# Nanobody variants against Spiroplasma holo-[acyl-carrier-protein] synthase

The target is holo-[acyl-carrier-protein] synthase from Spiroplasma.

Target sequence: MKNVGIDIIEINRMQLKPEFIKRYLSQEEWKEFQTLATEFSKKQFLASKWALKEAIYKALPSEHLVFDQINITENEYGQPTVKIKDYQISLSLSHNQTNVVAIAICH

Starting nanobody (VHH), numbered sequentially: EVQLVESGGGVVQPGGSLRLSCAASGFTLSLYPMYWYRQAAGIERELIASIGSSGFTFYVDSVKGRFTISRDNSENTMYLQMNSLRAEDTGLYYCARELRPRSPFVLNIDYWGQGTLVTVSS

Co-folded model of the target and the binder:
């Protein structure tokens, strides 16, 4: 059983067309996405959500994960959080101008 | 075994309506992103509408306002209601499933139906 997942993705390659985005954003994430002002902030948001969900998928390989039903939020410290069944999942994310890296740890 | 079976295609005059069905077996349809594609002669299949597992719908501009995608989870069936049909809507219509997104850059369909033919002619 894998307990750790990691993913990296290039920000500028993200597609902004709704047909790609709605495949992996939750409704709440879609609402937040629509408040973003710049193309770069939009792509960074999408890269962040994709990388986090891919990392989660890799950390939970026995689960059927439906990405648009995964809702990633932030706690009071600005850290990404997720609720999936009774799993305890720690998430972290970092980025520079070109890439996003995400890690998921299932305890 | 996964199966997708389209039905409801036929010949219709411009301005008419058709309702396509996509019956799914071997999986629970509402747990997957599902799509309608169409293929006119001599061109590649094109996405026209989608419904996410969460219920999010998407339509390309050429069908928005005329076509409605829906599903009936008790019948494990997806539908495409096509109104105000035009000659350019003629083509073979496929339903499709994506197991999960494998890439945010491209759609990765893992299963296609056989298609149902829609012909719009005067």

Every structure and binding outcome here comes from computation, and none has been measured.

## 1. F56->N + P104->Y

Combining F56->N in CDR2 with P104->Y in CDR3 is predicted to destabilize the complex severely, so the starting design remains the template. There, binder F56 rests against target K22, S26, Q27 and W30, while binder P104 sits among target I9, M14, Y24 and W50. The mutant cannot be placed reliably. Disrupted nonpolar packing is a plausible cause, but neither substitution can be blamed individually.

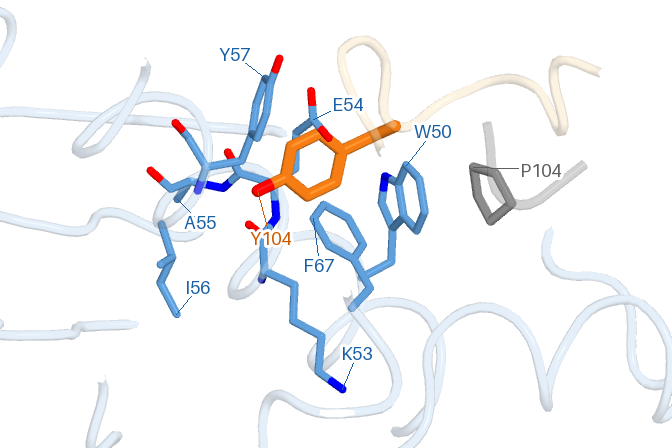
P104->Y laid onto the template's pose near target W50, E54, Y57 and F67, with the old side chain gray, the new one orange and target residues blue. These views use one predicted model apiece and draw its polar contacts as dashes; only those that persist from model to model count as bonds in the text.

## 2. G52->A

Predicted affinity is essentially unchanged by G52->A in CDR2. Glycine only grazes target D68, and the added methyl group makes marginal contact with target K22 and D68. Elsewhere, binder L31 loses its backbone hydrogen bond to target H64. The template keeps glycine.

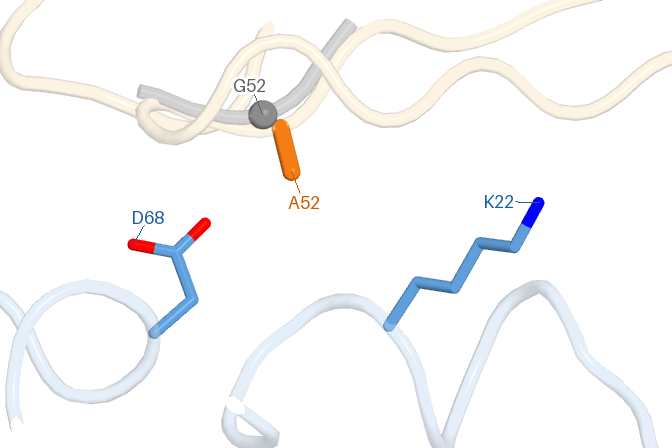
G52->A beside target K22 and D68.

## 3. Y32->Q + F105->N

With Y32->Q in CDR1 and F105->N in CDR3, the modelled interaction gets stronger. Binder Q32 retains little of the tyrosine's contact with target H64. At position 105, a ring lying against target I9, R13 and M14 gives way to an amide that hydrogen-bonds to the backbone of target R13 and Q15 and rests against Q15. Satisfying those backbone groups may help, although this mutant cannot separate the two effects. Both substitutions enter the template.

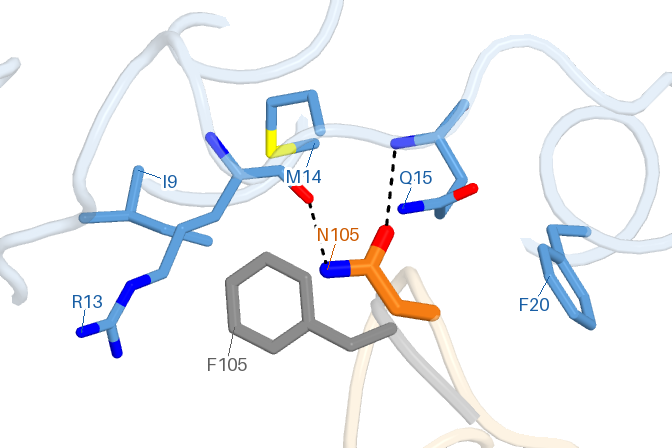
F105->N with target I9, R13, M14, Q15 and F20.

## 4. P104->M

The CDR3 substitution P104->M sharply decreases predicted affinity and is not kept. Proline fits among target I9, M14, Y24 and W50, whereas the methionine mutant has no dependable binding geometry. Since methionine is also nonpolar, proline's compact shape or its restraint on the loop backbone probably matters.

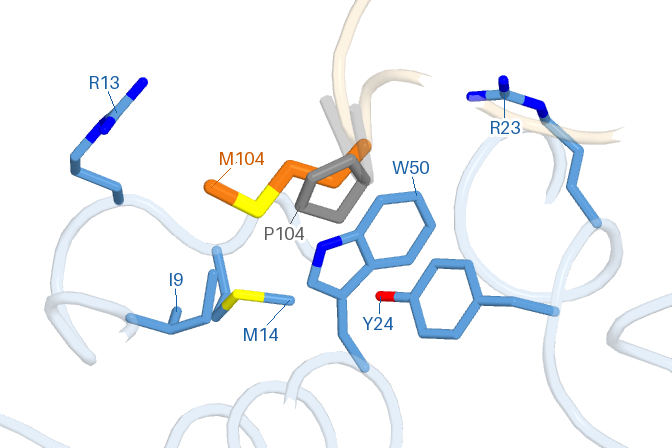
P104->M among target I9, M14, Y24 and W50.

## 5. L107->I

L107->I, further along CDR3, is predicted to stabilize the complex and joins the template. Both isomers lie against target F20 and R23, so the contacts alone do not explain the gain. Isoleucine branches closer to the backbone, which may improve its fit against this target helix or steady the loop.

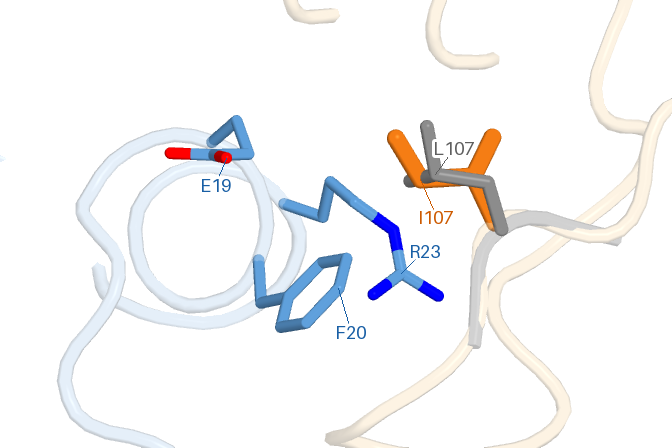
L107->I beside target E19, F20 and R23.

## 6. F56->L

Predicted affinity increases with F56->L in CDR2. Leucine keeps the ring's contacts with target K22, Q27 and W30, while binder Y35 gains contact with target R23 and binder S53 with target Q69. The smaller side chain may let the nanobody settle more closely. The template now carries Q32, L56, N105 and I107.

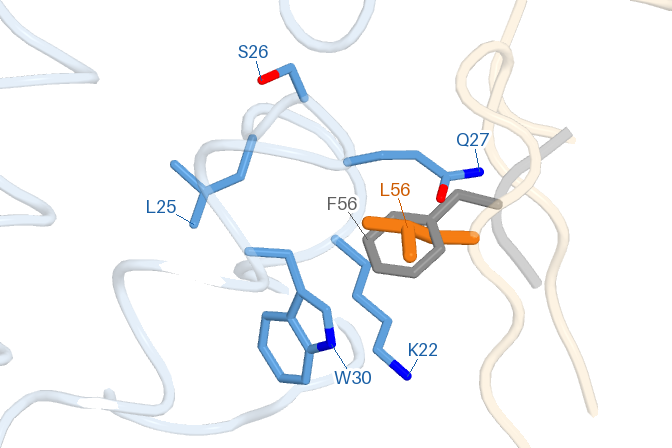
F56->L against target K22, Q27 and W30.

## 7. N105->F

The CDR3 reversion N105->F makes the modelled interaction weaker, and N105 stays. Phenylalanine returns to target I9, R13 and M14, giving up the hydrogen bonds to the target's R13 and Q15 backbone. Binder I107 gains contact with target E19, but target R23 loses its contact with binder Y35 and its backbone hydrogen bond with binder P104. This isolated change suggests that position 105 contributes to the gain in mutant 3.

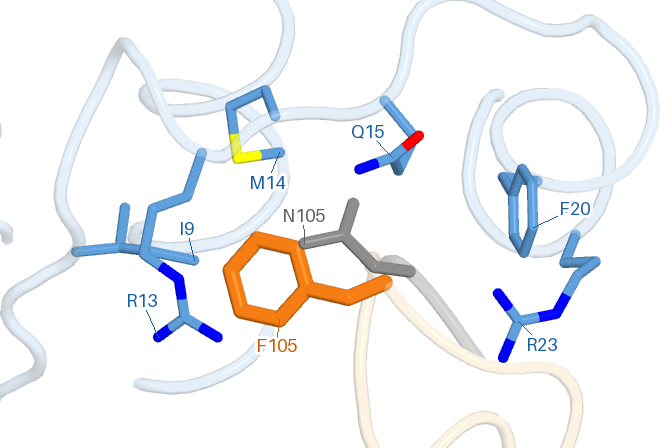
N105->F near target I9, R13, M14, Q15 and R23.

## 8. R100->W

R100->W in CDR3 decreases predicted affinity. Arginine forms a salt bridge with target E54 and lies along target Y57 and F67, whereas tryptophan finds no consistent partner. A long, flexible cation seems to suit this mixed acidic and aromatic patch better than a rigid, neutral ring. The template retains R100.

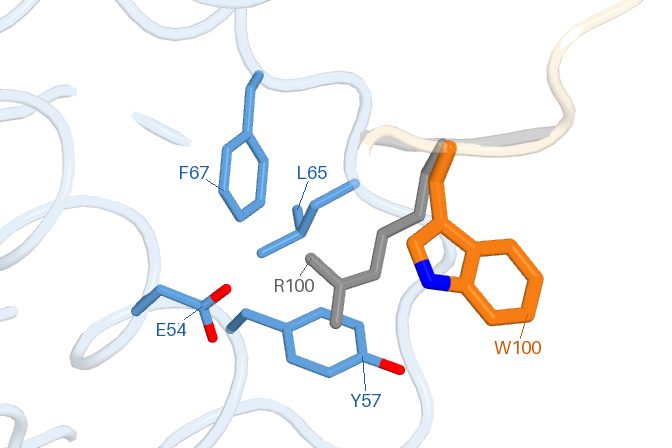
R100->W near target E54, Y57, L65 and F67.

## 9. L56->M

The modelled interaction holds about level with L56->M in CDR2. Methionine meets target K22, Q27 and W30 just as leucine does, although binder S54 loses its packing against target D68. The site appears to accept either flexible nonpolar side chain, and L56 remains.

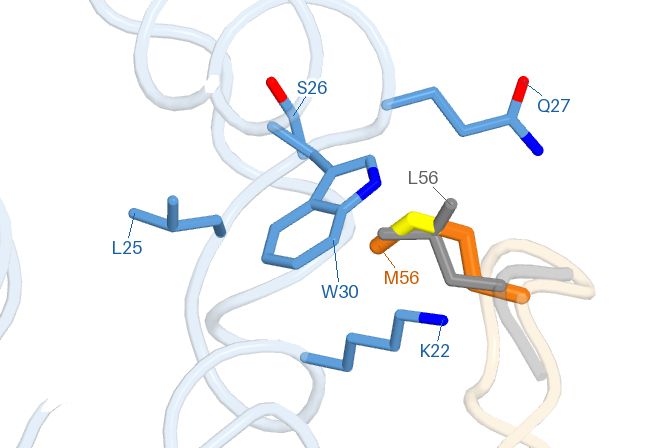
L56->M against target K22, Q27 and W30.

## 10. F58->Y + N105->F

Together, F58->Y in CDR2 and N105->F in CDR3 are predicted to destabilize the complex, and neither is kept. Tyrosine preserves contact with target P18 and E19. Binder F105 again trades hydrogen bonds for packing against target I9, R13 and M14, and the links from binder Y35 and P104 to target R23 disappear. The resemblance to mutant 7 points to position 105 as the likely cause.

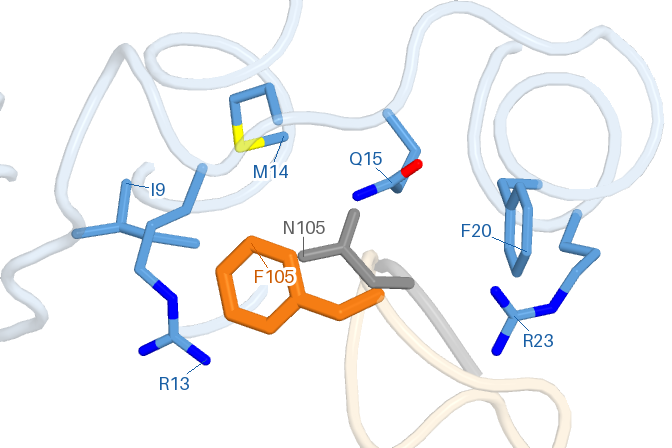
N105->F in the double mutant, with target I9, R13, M14 and Q15.

## 11. I107->L

Reverting CDR3 with I107->L weakens the modelled interaction, so isoleucine stays. Target F20 and R23 remain the partners, and binder E98 even gains packing against R23. The result agrees with mutant 5 and suggests a preference in shape that the contacts do not reveal.

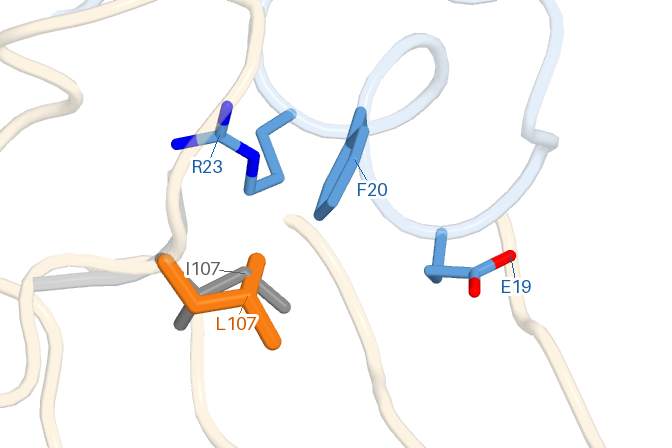
I107->L beside target E19, F20 and R23.

## 12. R100->F + R102->Y

Predicted affinity decreases for the CDR3 pair R100->F + R102->Y, leaving the template unchanged. Binder F100 still meets target Y57 and F67 but cannot form the salt bridge to E54. Binder R102 only brushes target W50 and E54, and its replacement brushes W50 alone. Binder Y35 and P101 also lose contact with target R23, as does binder P104 with target I9. The missing salt bridge is a plausible cause shared with mutant 8, though position 102 may contribute.

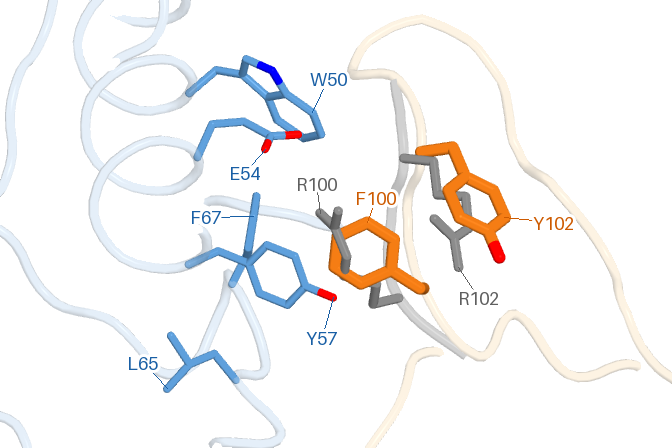
R100->F + R102->Y with target W50, E54, Y57 and F67.

## 13. F58->Y

On its own, F58->Y in CDR2 leaves predicted stability about the same and is not adopted. Either ring covers target P18 and E19, so the hydroxyl seems to add little. Binder Y35 loses contact with target R23 without evident cost, which argues against that loss alone explaining other outcomes.

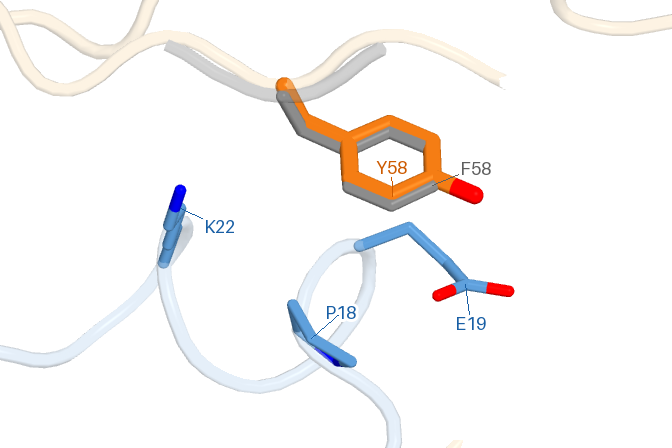
F58->Y beside target P18, E19 and K22.

## 14. P104->L

The modelled interaction gets much weaker with P104->L in CDR3, and proline stays. Leucine keeps target M14, Y24 and W50 and the backbone hydrogen bond to target R23, but exchanges target I9 for R13. Next door, binder N105 loses its hydrogen bond to target Q15 and touches target F20. Binder Y35 leaves target R23, while binder P33 reaches target V66. So large a penalty with so much contact preserved suggests again that proline shapes the loop.

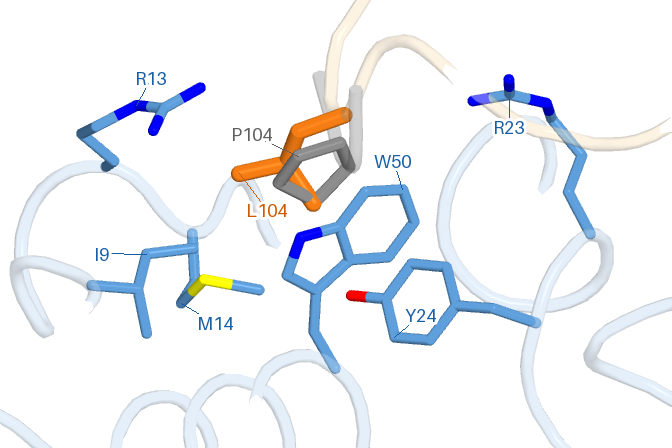
P104->L among target I9, R13, M14, Y24 and W50.

## 15. I107->Y

A large decrease in predicted affinity follows I107->Y in CDR3. Tyrosine still contacts target F20 and R23, but binder Y35 loses target R23, and binder framework residue L47 loses target E19. Binder P33 gains contact with target V66. The bulky ring may shift how the nanobody sits on the target helix, and the template keeps I107.

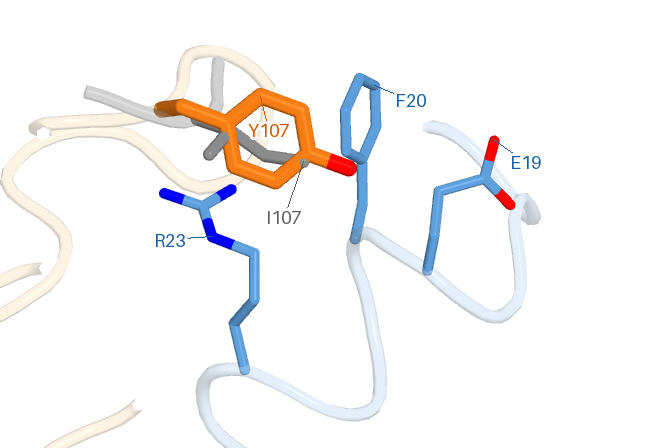
I107->Y beside target E19, F20 and R23.

## 16. N105->I

N105->I in CDR3 makes no clear difference to predicted affinity, so N105 is retained. Isoleucine replaces the amide's hydrogen bonds with packing against target R13, Q15 and F20, while binder Y35 and P104 lose their links to target R23. Hydrogen bonding here therefore appears replaceable. Asparagine and isoleucine are both smaller than phenylalanine and both reach target Q15, which may matter more than polarity.

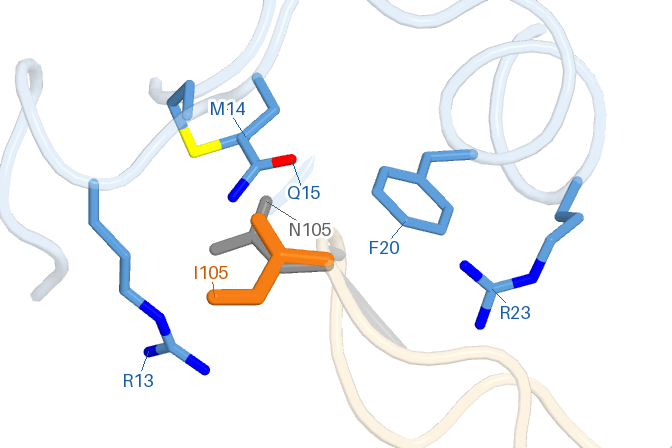
N105->I with target R13, Q15 and F20.

## 17. L56->F + P101->I

Pairing L56->F in CDR2 with P101->I in CDR3 leaves the modelled interaction roughly unchanged, and the template stands. Position 56 keeps target K22, Q27 and W30, and position 101 keeps target R23 and W50. The binder Y35 and S53 contacts gained in mutant 6 vanish, while binder L31 gains a backbone hydrogen bond to target H64. Binder I101 might offset the less favorable F56, but it is not tested alone.

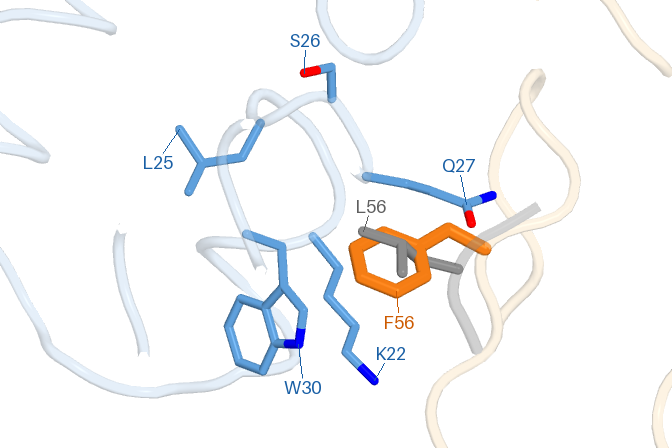
L56->F against target K22, Q27 and W30.

## 18. S53->K + P104->Q

S53->K in CDR2 with P104->Q in CDR3 is predicted to destabilize the complex greatly, and both are dropped. In the template, binder S53 hydrogen-bonds to target D68 and Q69, and binder P104 occupies the nonpolar pocket around target Y24 and W50. The mutant's placement is too uncertain to assign contacts. Other replacements of P104 are very costly by themselves, so this says little about lysine at 53.

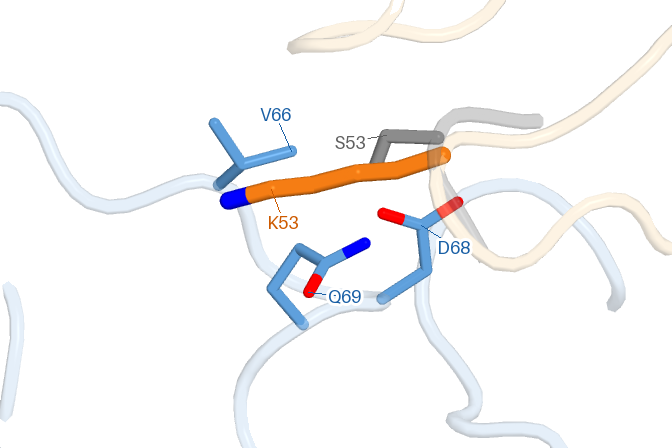
S53->K laid onto the template's pose near target V66, D68 and Q69.

## 19. L56->I + F58->V

The CDR2 pair L56->I + F58->V decreases predicted affinity and is not carried forward. Isoleucine keeps target K22, Q27 and W30, while valine keeps target P18 and E19 and adds K22. Binder P33 and I107 gain contacts with target R23 and E19, respectively. However, binder T57 loses its backbone hydrogen bond to target K22, and the Y35 and S53 contacts gained in mutant 6 disappear. Beta-branched residues flanking T57 may displace its backbone, though their separate effects are unknown.

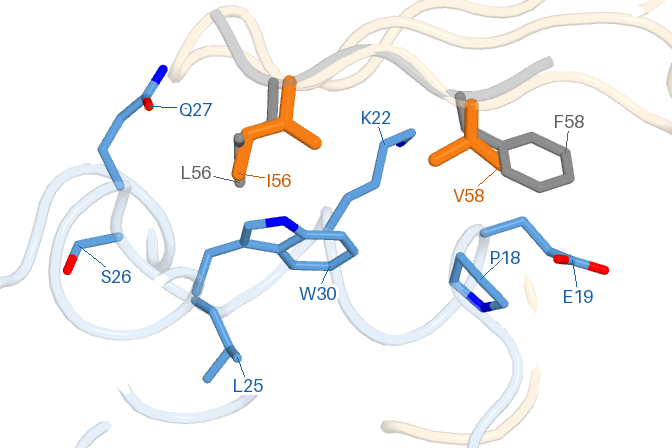
L56->I + F58->V with target P18, E19, K22, Q27 and W30.

## The final template and what the target favors

The best design is mutant 6, carrying Y32->Q + F56->L + F105->N + L107->I. Its predicted interaction is much stronger than that of the start, and its interface is modelled with confidence.

Final sequence: EVQLVESGGGVVQPGGSLRLSCAASGFTLSLQPMYWYRQAAGIERELIASIGSSGLTFYVDSVKGRFTISRDNSENTMYLQMNSLRAEDTGLYYCARELRPRSPNVINIDYWGQGTLVTVSS

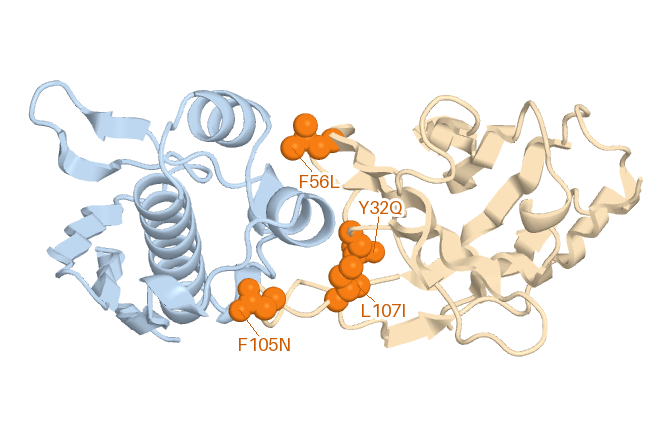
The whole final complex, with the target pale blue, the binder pale orange and side chains that differ from the start as orange spheres.

The predictions favor a CDR3 built around target R23, which forms a salt bridge with binder E98 and backbone hydrogen bonds with binder S103, P104 and V106. The clearest preference is proline at binder position 104, among target I9, M14, Y24 and W50: every mutant lacking it fares far worse. Arginine is favored at 100, facing target E54, Y57 and F67. At 107, isoleucine ranks above leucine and far above tyrosine, while 105 accepts asparagine or isoleucine.

In CDR2, the models prefer leucine or methionine at 56, against target K22, Q27 and W30, and accept phenylalanine or tyrosine at 58, over target P18 and E19. Binder S53 and S54 hydrogen-bond to target D68, and binder T57 to target K22, although none of these is varied alone.

The predictions argue against replacing P104, placing aromatic rings at 100, 105 or 107, and combining I56 with V58. Even where the contacting residues stay the same, side-chain size and branching can change predicted affinity.